Mutational analysis of an antibody Fv against co-chaperonin GroES

The site considered here on the co-chaperonin GroES sets acidic and basic side chains beside nonpolar ones and a glycine-rich loop. A binder must cover the nonpolar surface while compensating the polar groups from which it displaces water.

Target sequence: MKIRPLHDRVLVKRQEVESKSAGGIVLTGSAAGKSTRGTVTAVGKGRVLDNGDIKPLDVKVGDVVIFNEGYGAKTEKIDNEELLILTESDILAIVE

Starting Fv: VH: QITLKESGPTLVKPTQTLTLTCTVSGFSLTEYIVHWIRQPPGKALEWLGVIAYDGDTFYNAAFMSRLTITKDNSKNQVVLTMNNMDPVDTATYYCARDLGNRGFAEYWGQGTLVTVSS VL: DIQMTQSPSSLSASVGDRVTITCKASQDTFKGFAWYQQKPGKAPKLLIYDASKLQTGVPDRFSGSGYGTDFTFTISSLQPEDIATYFCQQRTSRPSTFGQGTKLEIK

Here is the predicted structure of the unmutated complex.
């Protein structure tokens, strides 16, 4: 299944957060909280400017990003993976 | 026109439970999230928590043991419940709609002052 | 929690002056940062979001800059109606936190 976001939208797979309790027990999923990092799985063609030109996204498929999810980004389930539908403005940084 | 309005008691005794209702108009609670934020007199704003469009809640850990946020989408109401009120909880309480689910408060209610005293 | 420290806590300026307020976050907030105006007896009003973007309906004499931990809010030419308290906010880390405010007065 392949989905291409429109305009300045970006699909992101949230990175699973691994954390440990004081005793060294690995915590994942809901016990560890939600990461604000993820891997870009698809990008739109760019933001349409007021003059009609398209500014391509700075973000590429495969990038690891830090993002602003707020309190509930829209999601889509693709092949049993939950993907976040973000805008470029929601991407705060690329991890290099 | 987007509006939010806080209503409820303005005077609460210590140890009592505060219940405030935020009534919204001009937008759907199924599409937007609503924050509760308070301001003690002369002090900084304090973020209390938020209820998301799908009903998930996120609370400031400093308050989460006594704070509950619920909503009724069909009534356009978001309800704040805070147990065990103390005089330090005296503040103006605001509900506010998030800016595009980004964590910034775009539209605010007028606020309601809640005084906690004997 | 991320602590937000504003400078100065109060200031007095004349109409037409350039006013600058700074805010320092105790941890990296990237661009998850905003500025609000609050006039006496009123709810806060969002002025600047994502560190530098002007909210709709806000005069362009207001601006914001910065990224990470050090942020600046500027009024390019102070007007009489700008008497207010100004707050910074970060929302990058939960809980969202606000600065203590800067009270701005006109001489």
């Amino acid at each position: 299944m392949k989905i291409r976001p429109l305009h300045d939208r970006v699909l992101v797979k949230r990175q699973e957060v691994e954390s440990k309790s004081a005793g060294g027990i690995v915590l994942t999923g809901s016990a560890a909280g939600k990461s604000t990092r993820g891997t870009v799985t698809a990008v739109g063609k760019g933001r349409v400017l007021d003059n009609g030109d398209i500014k391509p996204l700075d973000v590429k498929v495969g990038d690891v990003v830090i993002f602003n999810e707020g309190y509930g980004a829209k999601t889509e389930k693709i092949d049993n993976e939950e993907l976040l539908i973000l805008t470029e403005s929601d991407i705060l940084a690329i991890v290099e | 026109q987007i509006t939010l309005k806080e209503s409820g008691p303005t005077l609460v005794k210590p140890t009592q439970t505060l219940t405030l209702t935020c009534t919204v108009s001009g937008f759907s609670l199924t599409e937007y999230i609503v924050h509760w934020i308070r301001q003690p007199p002369g002090k900084a704003l304090e973020w209390l928590g938020v209820i998301a469009y799908d009903g998930d809640t996120f609370y400031n850990a400093a308050f989460m043991s006594r704070l509950t946020i619920t909503k009724d989408n069909s009534k356009n109401q978001v309800v704040l419940t805070m147990n065990n009120m103390d005089p330090v909880d005296t503040a103006t309480y605001y509900c506010a709609r998030d800016l595009g689910n980004r964590g910034f408060a775009e539209y605010w209610g007028q606020g309601t002052l809640v005084t906690v005293s004997s | 929690d991320i602590q937000m420290t504003q400078s100065p806590s109060s200031l007095s300026a004349s109409v037409g002056d350039r006013v600058t307020i700074t805010c320092k976050a105790s941890q990296d907030t990237f661009k998850g940062f905003a500025w609000y105006q609050q006039k006496p007896g009123k709810a806060p009003k969002l002025l600047i979001y994502d560190a530098s973007k002007l909210q709709t309906g806000v005069p362009d004499r207001f601006s914001g800059s910065g990224y990470g931990t050090d942020f600046t809010f500027t009024i390019s030419s102070l007007q009489p109606e700008d008497i207010a308290t100004y707050f910074c906010q970060q929302r990058t880390s939960r809980p969202s936190t606000f600065g203590q405010g800067t009270k701005l007065e006109i001489k």

All structures and binding effects described here are computed predictions, however plausible, and none has been measured. HC and LC denote the antibody's heavy and light chains, numbered sequentially and not by an antibody scheme. Each candidate is compared with the parent sequence, the best design available at that point.

(1) HC R102K in CDR-H3 and LC S96P in CDR-L3 are applied to the starting Fv, which cannot be placed reliably enough to assign contacts. The pair leaves the predicted hold on the target tighter, and the candidate becomes the parent sequence. HC K102 hydrogen-bonds to target S89, and LC P96 grazes target Y71. Lysine may fit this polar patch better, or proline may stiffen its loop, but the effects are not separated.

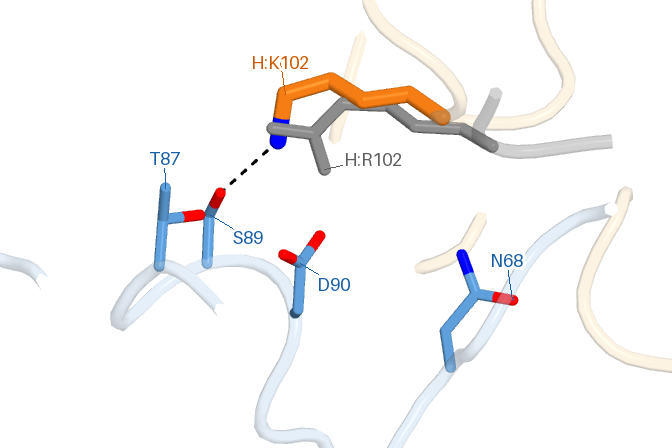
HC R102K near target N68, T87, S89 and D90, with the old side chain gray, the new one orange and target residues blue. Each close-up shows one of several predicted models, with close polar atoms joined by dashes; the description keeps to bonds found in a majority of the models.

(2) LC R91S and LC T92Y alter CDR-L3, where the arginine rests against target N68 and the threonine just reaches target L92. In the model the pair seems roughly neutral for binding, and it is not retained. LC Y92 packs against L92, while LC S91 keeps only marginal contact with N68. A gain at one position may offset a loss at the other, although heavy-chain contacts also shift.

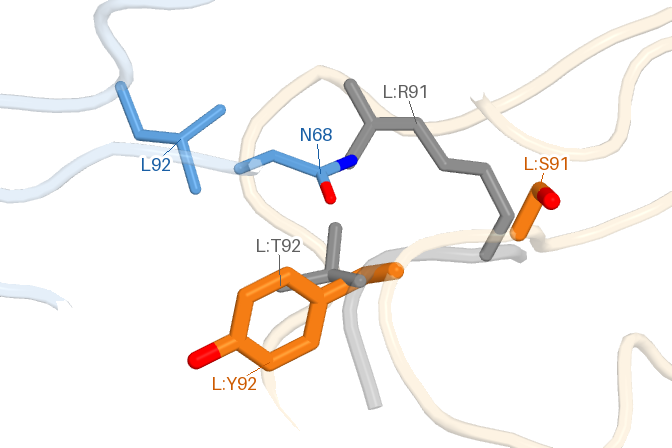
LC R91S and LC T92Y with target N68 and L92.

(3) LC S52D and LC K53R lie in CDR-L2, where the serine has no persistent contact and the lysine brushes target S89. The variant's predicted affinity increases, and both mutations are carried forward. LC R53 lies against target R47 despite their like charges, while LC D52 makes no stable contact. Arginine guanidinium groups can stack, and the neighboring aspartate might ease their repulsion.

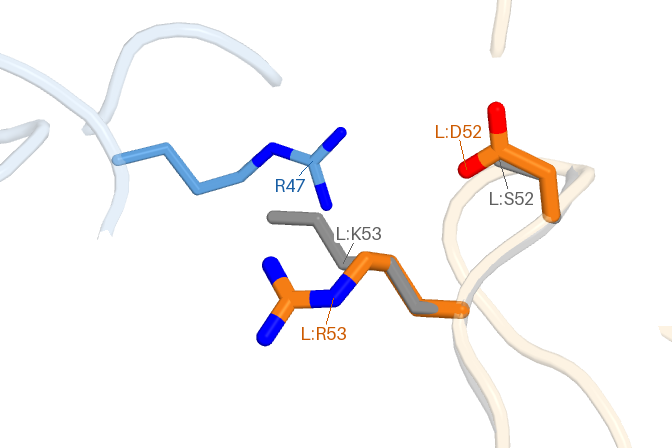
LC S52D and LC K53R near target R47, with the earlier binder superposed on the new pose.

(4) HC F58L replaces a CDR-H2 phenylalanine that packs against target Y71. The variant is expected to associate less readily than the parent sequence and is discarded. HC L58 still meets Y71, and packing is added between LC P96 and Y71 and between HC N101 and target G72. The flat phenyl ring probably suits the tyrosine in a way that a branched aliphatic group cannot reproduce.

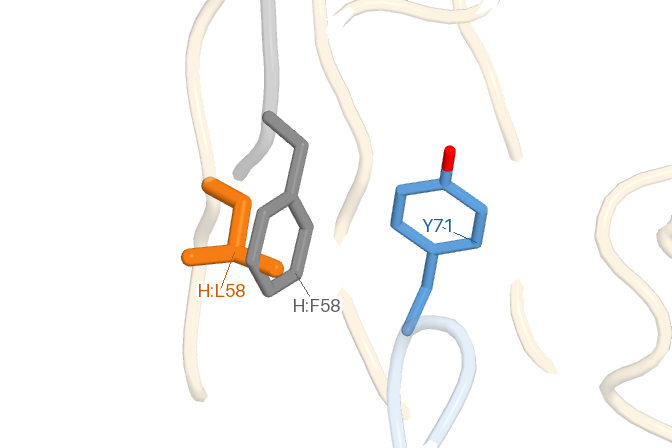
HC F58L beside target Y71.

(5) HC K102D replaces the lysine now hydrogen-bonded to target T87 and S89, while LC F30Y modifies a CDR-L1 ring lying on target L92 and A93. The computed verdict is reduced binding, so neither is kept. LC Y30 preserves the packing, but HC D102 loses the hydrogen bonds and sits near target D90. Repulsion between carboxylates is the likeliest cause, though the tyrosine may contribute.

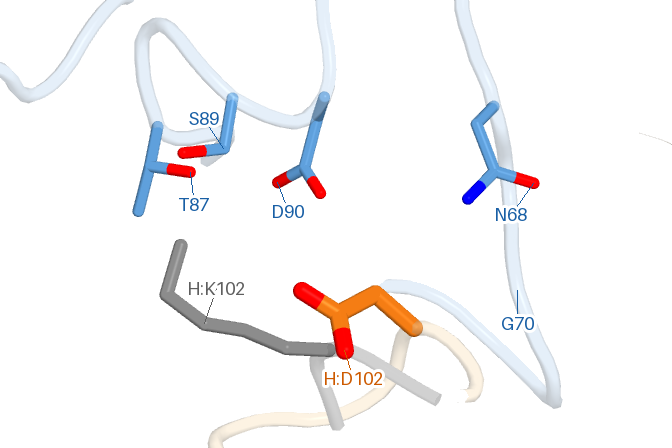
HC K102D among target N68, G70, T87, S89 and D90.

(6) LC D50T replaces a CDR-L2 aspartate that contacts and hydrogen-bonds to target S89, and LC P96M replaces the proline at the edge of target Y71. With both, the modelled complex appears less stable, and the parent sequence stands. LC M96 packs against Y71 and bonds to it through the backbone, but LC T50 disengages and LC K31 also leaves S89. The losses around S89, or greater loop flexibility, may outweigh the added contact.

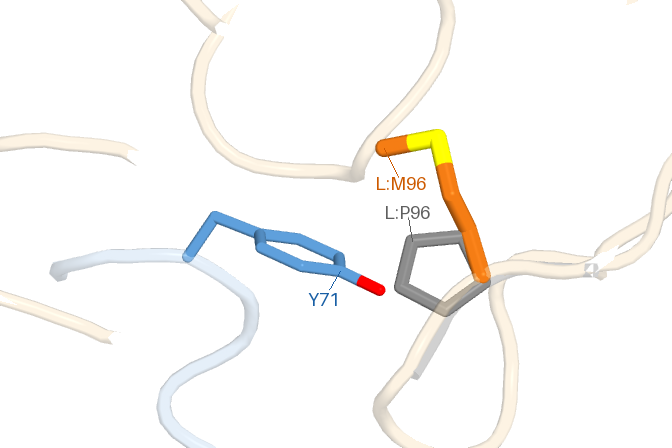
LC P96M beside target Y71, with the earlier binder superposed on the new pose.

(7) HC G103R adds a long side chain at a CDR-H3 glycine that only skims target Y71. The predicted hold is looser, and glycine is retained. HC R103 packs against and hydrogen-bonds to Y71 and also bonds to the target G70 backbone, while LC R94 loses its packing on Y71. The new arginine may compete for space already in use, or the loop may need glycine's conformational freedom.

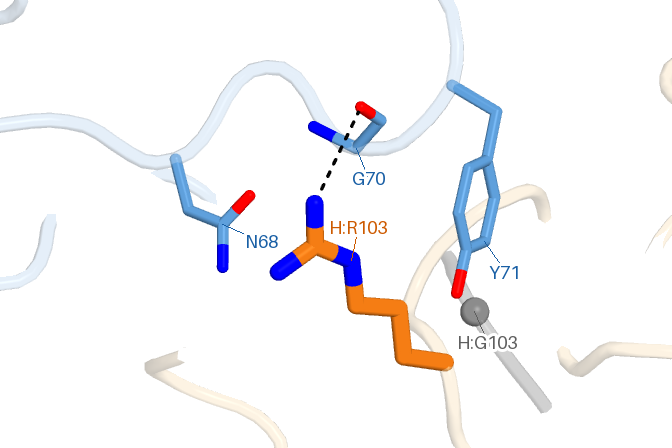
HC G103R with target N68, G70 and Y71.

(8) HC I33T, HC Y53K and LC F30L are introduced together. In the parent sequence, HC I33 in CDR-H1 contacts target Y71, HC Y53 in CDR-H2 bonds to the target G72 backbone and rests on target K74, and LC F30 covers target L92 and A93. The combination seems to hurt predicted binding severely and is rejected. No reliable pose remains to inspect. Reduced nonpolar surface and a positive charge near K74 are plausible causes, but no single mutation can be blamed.

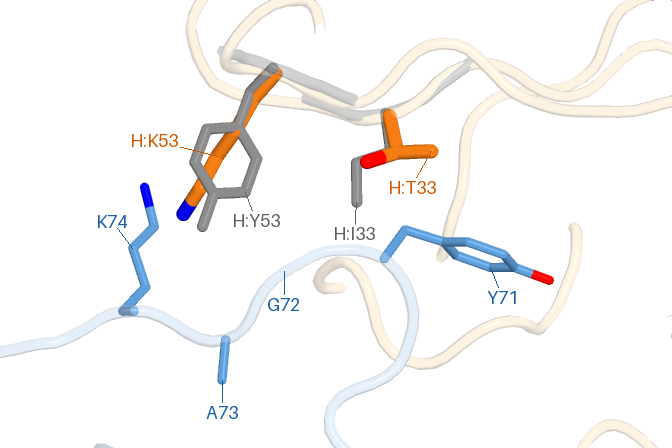
HC I33T and HC Y53K, superposed on the earlier pose, near target Y71, G72, A73 and K74.

(9) HC F58Y adds a hydroxyl to the ring contacting target Y71, and LC T92F enlarges a residue in light contact with target N68 and L92. Computed affinity decreases, and the pair is dropped. HC Y58 stays on Y71 and LC F92 packs against L92, but hydrogen bonds from HC Y53 and LC R94 to the backbone of target G72 and G70, respectively, disappear. The extra bulk may displace the antibody from this loop.

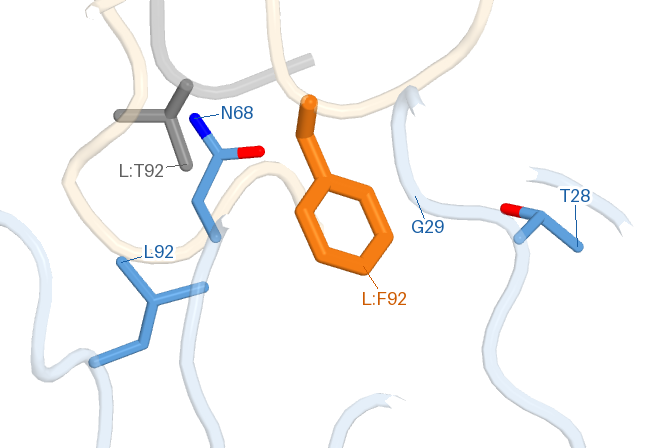
LC T92F with target T28, G29, N68 and L92.

(10) HC F58I places a β-branched residue where phenylalanine meets target Y71. This variant is predicted to associate less readily and is not adopted. HC I58 maintains the contact, and HC Y53 and HC N101 gain packing on target G72. As with leucine, hydrophobicity alone apparently does not substitute for the ring.

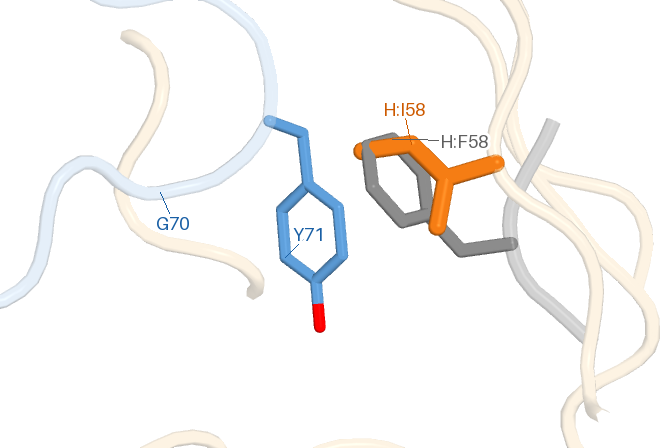
HC F58I beside target G70 and Y71.

(11) LC L54R changes a CDR-L2 leucine with no lasting contact, and LC R94K changes a CDR-L3 arginine that bonds to the target G70 backbone and lies along target Y71. The modelled verdict is improved binding, and both enter the parent sequence. LC K94 preserves the arginine's interactions, while LC R54 forms a salt bridge with target D50. Further bridges join LC D52 to target R47 and LC R53 to target D8. This network probably outweighs the approach of LC K31 to the like-charged R47 and the loss of the HC Y53 hydrogen bond.

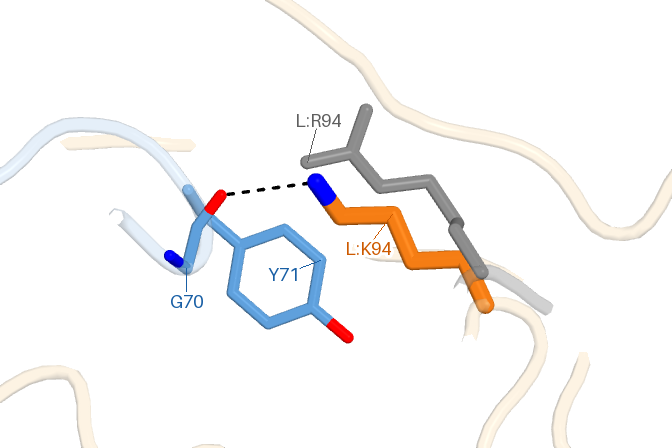
LC R94K beside target G70 and Y71.

(12) HC A105F enlarges a CDR-H3 alanine that makes no consistent target contact. The computed complex appears more stable, and the mutation is kept. HC F105 also stays clear of the target, while HC N101 trades its earlier bonds to the backbone of target E69 and Y71 for a backbone-to-backbone bond with Y71. Direct contacts do not explain the gain, which may reflect internal support for the loop.

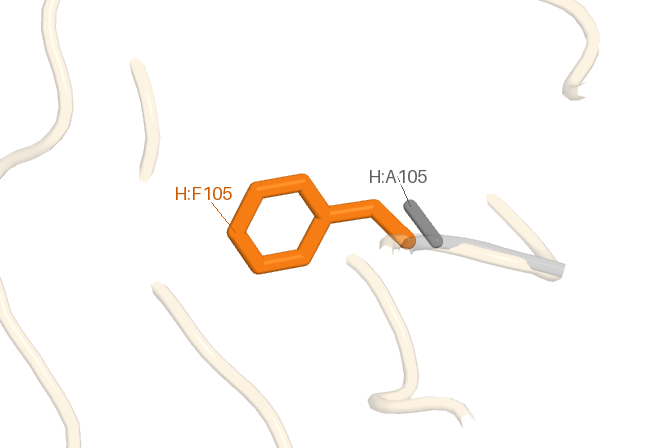
HC A105F, with no target residue near enough to be drawn.

(13) HC Y53Q, HC D56K and LC G32L alter CDR-H2 and CDR-L1. The tyrosine by now only grazes target K74, and the other two residues have no regular contact. The predicted hold becomes tighter, and all three are carried forward. LC L32 packs against target N68, HC Q53 remains marginal and HC K56 stays unengaged, while HC K102 and LC D50 lose their hydrogen bonds to target S89. The leucine may fill a gap, but its contribution is not isolated.

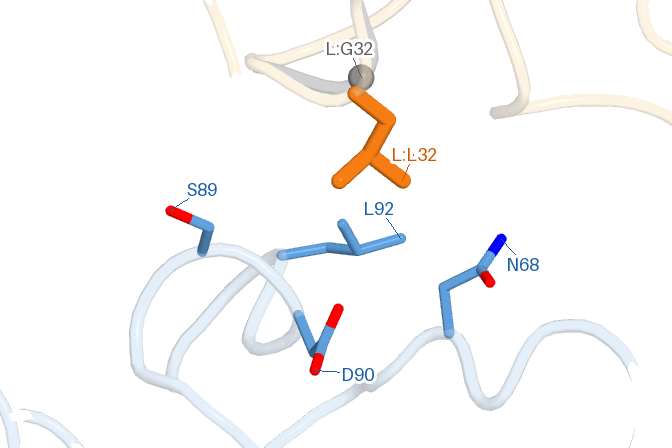
LC G32L with target N68, S89, D90 and L92.

(14) HC F58I, HC D98L and LC R54K replace, respectively, the ring on target Y71, a CDR-H3 aspartate at the margin of Y71 and the arginine paired with target D50. The set seems to hurt modelled binding greatly and is discarded. The antibody can no longer be placed with confidence. HC F58I is unfavorable alone in candidate 10, and a weakened salt bridge or disturbed CDR-H3 may compound that cost.

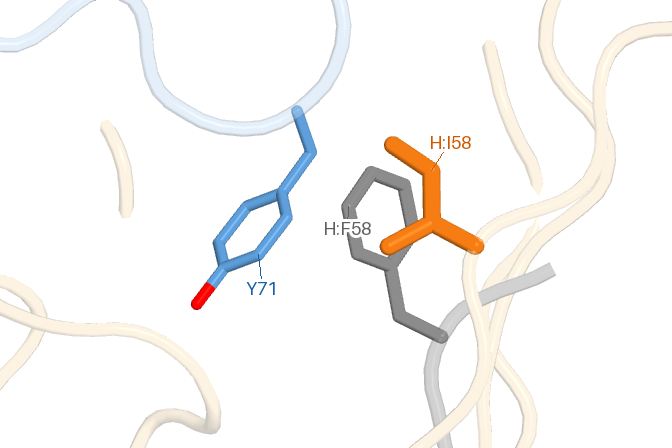
HC F58I with target Y71.

(15) HC A52L extends a CDR-H2 alanine that just reaches target Y71. Predicted affinity is approximately maintained, and the parent sequence is unchanged. HC L52 does pack against Y71, but the tyrosine is already well surrounded, so further coverage may add little.

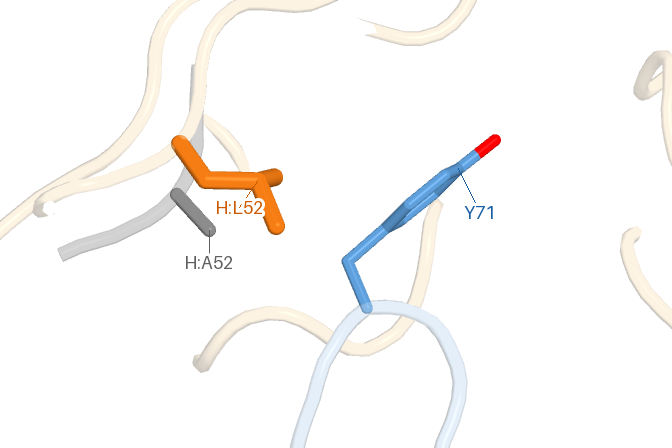
HC A52L beside target Y71.

(16) HC F58I is paired with LC D50P, replacing residues that rest against target Y71 and S89, respectively. The variant is expected to associate less readily and is set aside. Both new residues keep those contacts, yet HC I33 leaves Y71, and target R47 loses its salt bridge with LC D52 along with its proximity to LC K31. Loss of the ring probably contributes again, and proline may distort CDR-L2.

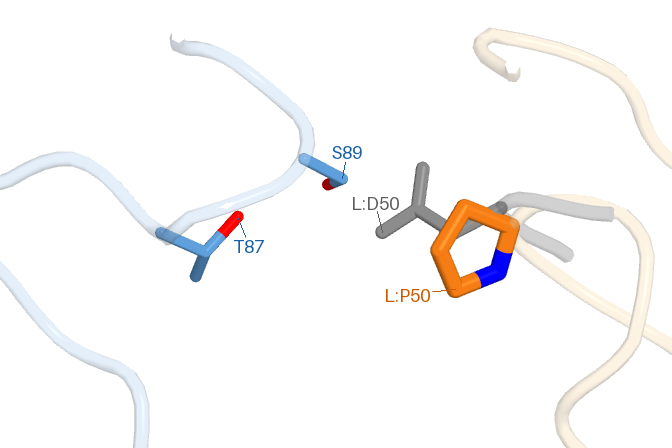
LC D50P near target T87 and S89.

(17) LC F33L shrinks a CDR-L1 residue with no sustained target contact. The computed verdict is essentially unchanged binding, and the mutation is not retained. LC L33 likewise stays off the target, although LC K31 regains packing on target S89. The position presumably tolerates either hydrophobic residue because it lies outside the contact surface.

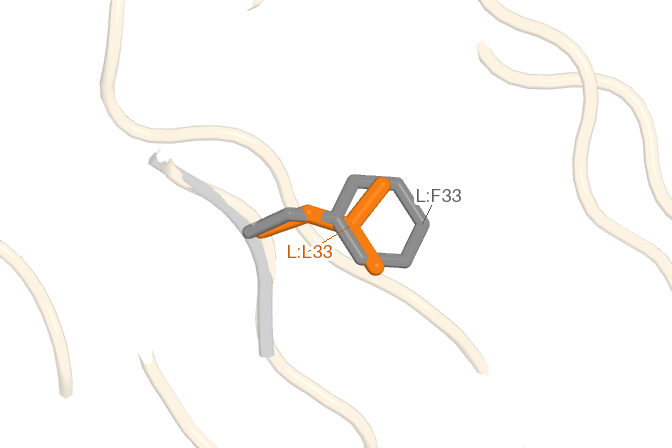
LC F33L, with no target residue within drawing range.

The best design overall is candidate 13, which has a confidently modelled interface and is predicted to bind far better than the starting Fv. It carries HC Y53Q, D56K, R102K and A105F, together with LC G32L, S52D, K53R, L54R, R94K and S96P.

Final Fv: VH: QITLKESGPTLVKPTQTLTLTCTVSGFSLTEYIVHWIRQPPGKALEWLGVIAQDGKTFYNAAFMSRLTITKDNSKNQVVLTMNNMDPVDTATYYCARDLGNKGFFEYWGQGTLVTVSS VL: DIQMTQSPSSLSASVGDRVTITCKASQDTFKLFAWYQQKPGKAPKLLIYDADRRQTGVPDRFSGSGYGTDFTFTISSLQPEDIATYFCQQRTSKPPTFGQGTKLEIK

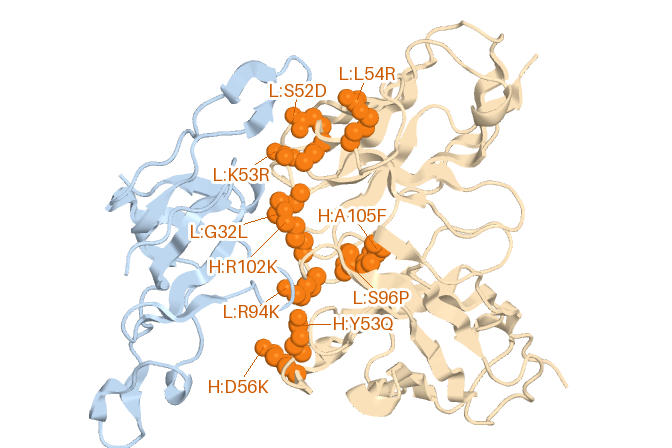
The whole final complex, with the target pale blue, the binder pale orange and side chains that differ from the start as orange spheres.

The predictions favor a binder that encloses target Y71 in aromatic and aliphatic side chains, here HC I33, H35, W47, V50 and F58 together with LC K94. Phenylalanine is preferred at HC 58 over leucine or isoleucine. The surrounding target loop calls for hydrogen-bond partners: HC N101 engages the backbone of Y71 and G72, LC K94 that of G70, and the HC E31 backbone reaches K74.

Elsewhere the models favor complementary charges. HC K102 and LC R91 pair with target D90, while LC D52, R53 and R54 pair with target R47, D8 and D50, respectively. Packing by LC F30 on target L92, LC L32 on target N68 and LC D50 on target S89 extends the interface, and phenylalanine is favored over alanine at HC 105 without touching the target. Several of these residues arrive in combination, so their individual value is uncertain.

The predictions argue against arginine at HC 103 and, less certainly because other mutations accompany them, against an acid at HC 102, threonine or proline at LC 50, and trimming several nonpolar contacts at once. Added packing alone is a poor guide, particularly when it comes at the expense of an existing ring contact or polar interaction.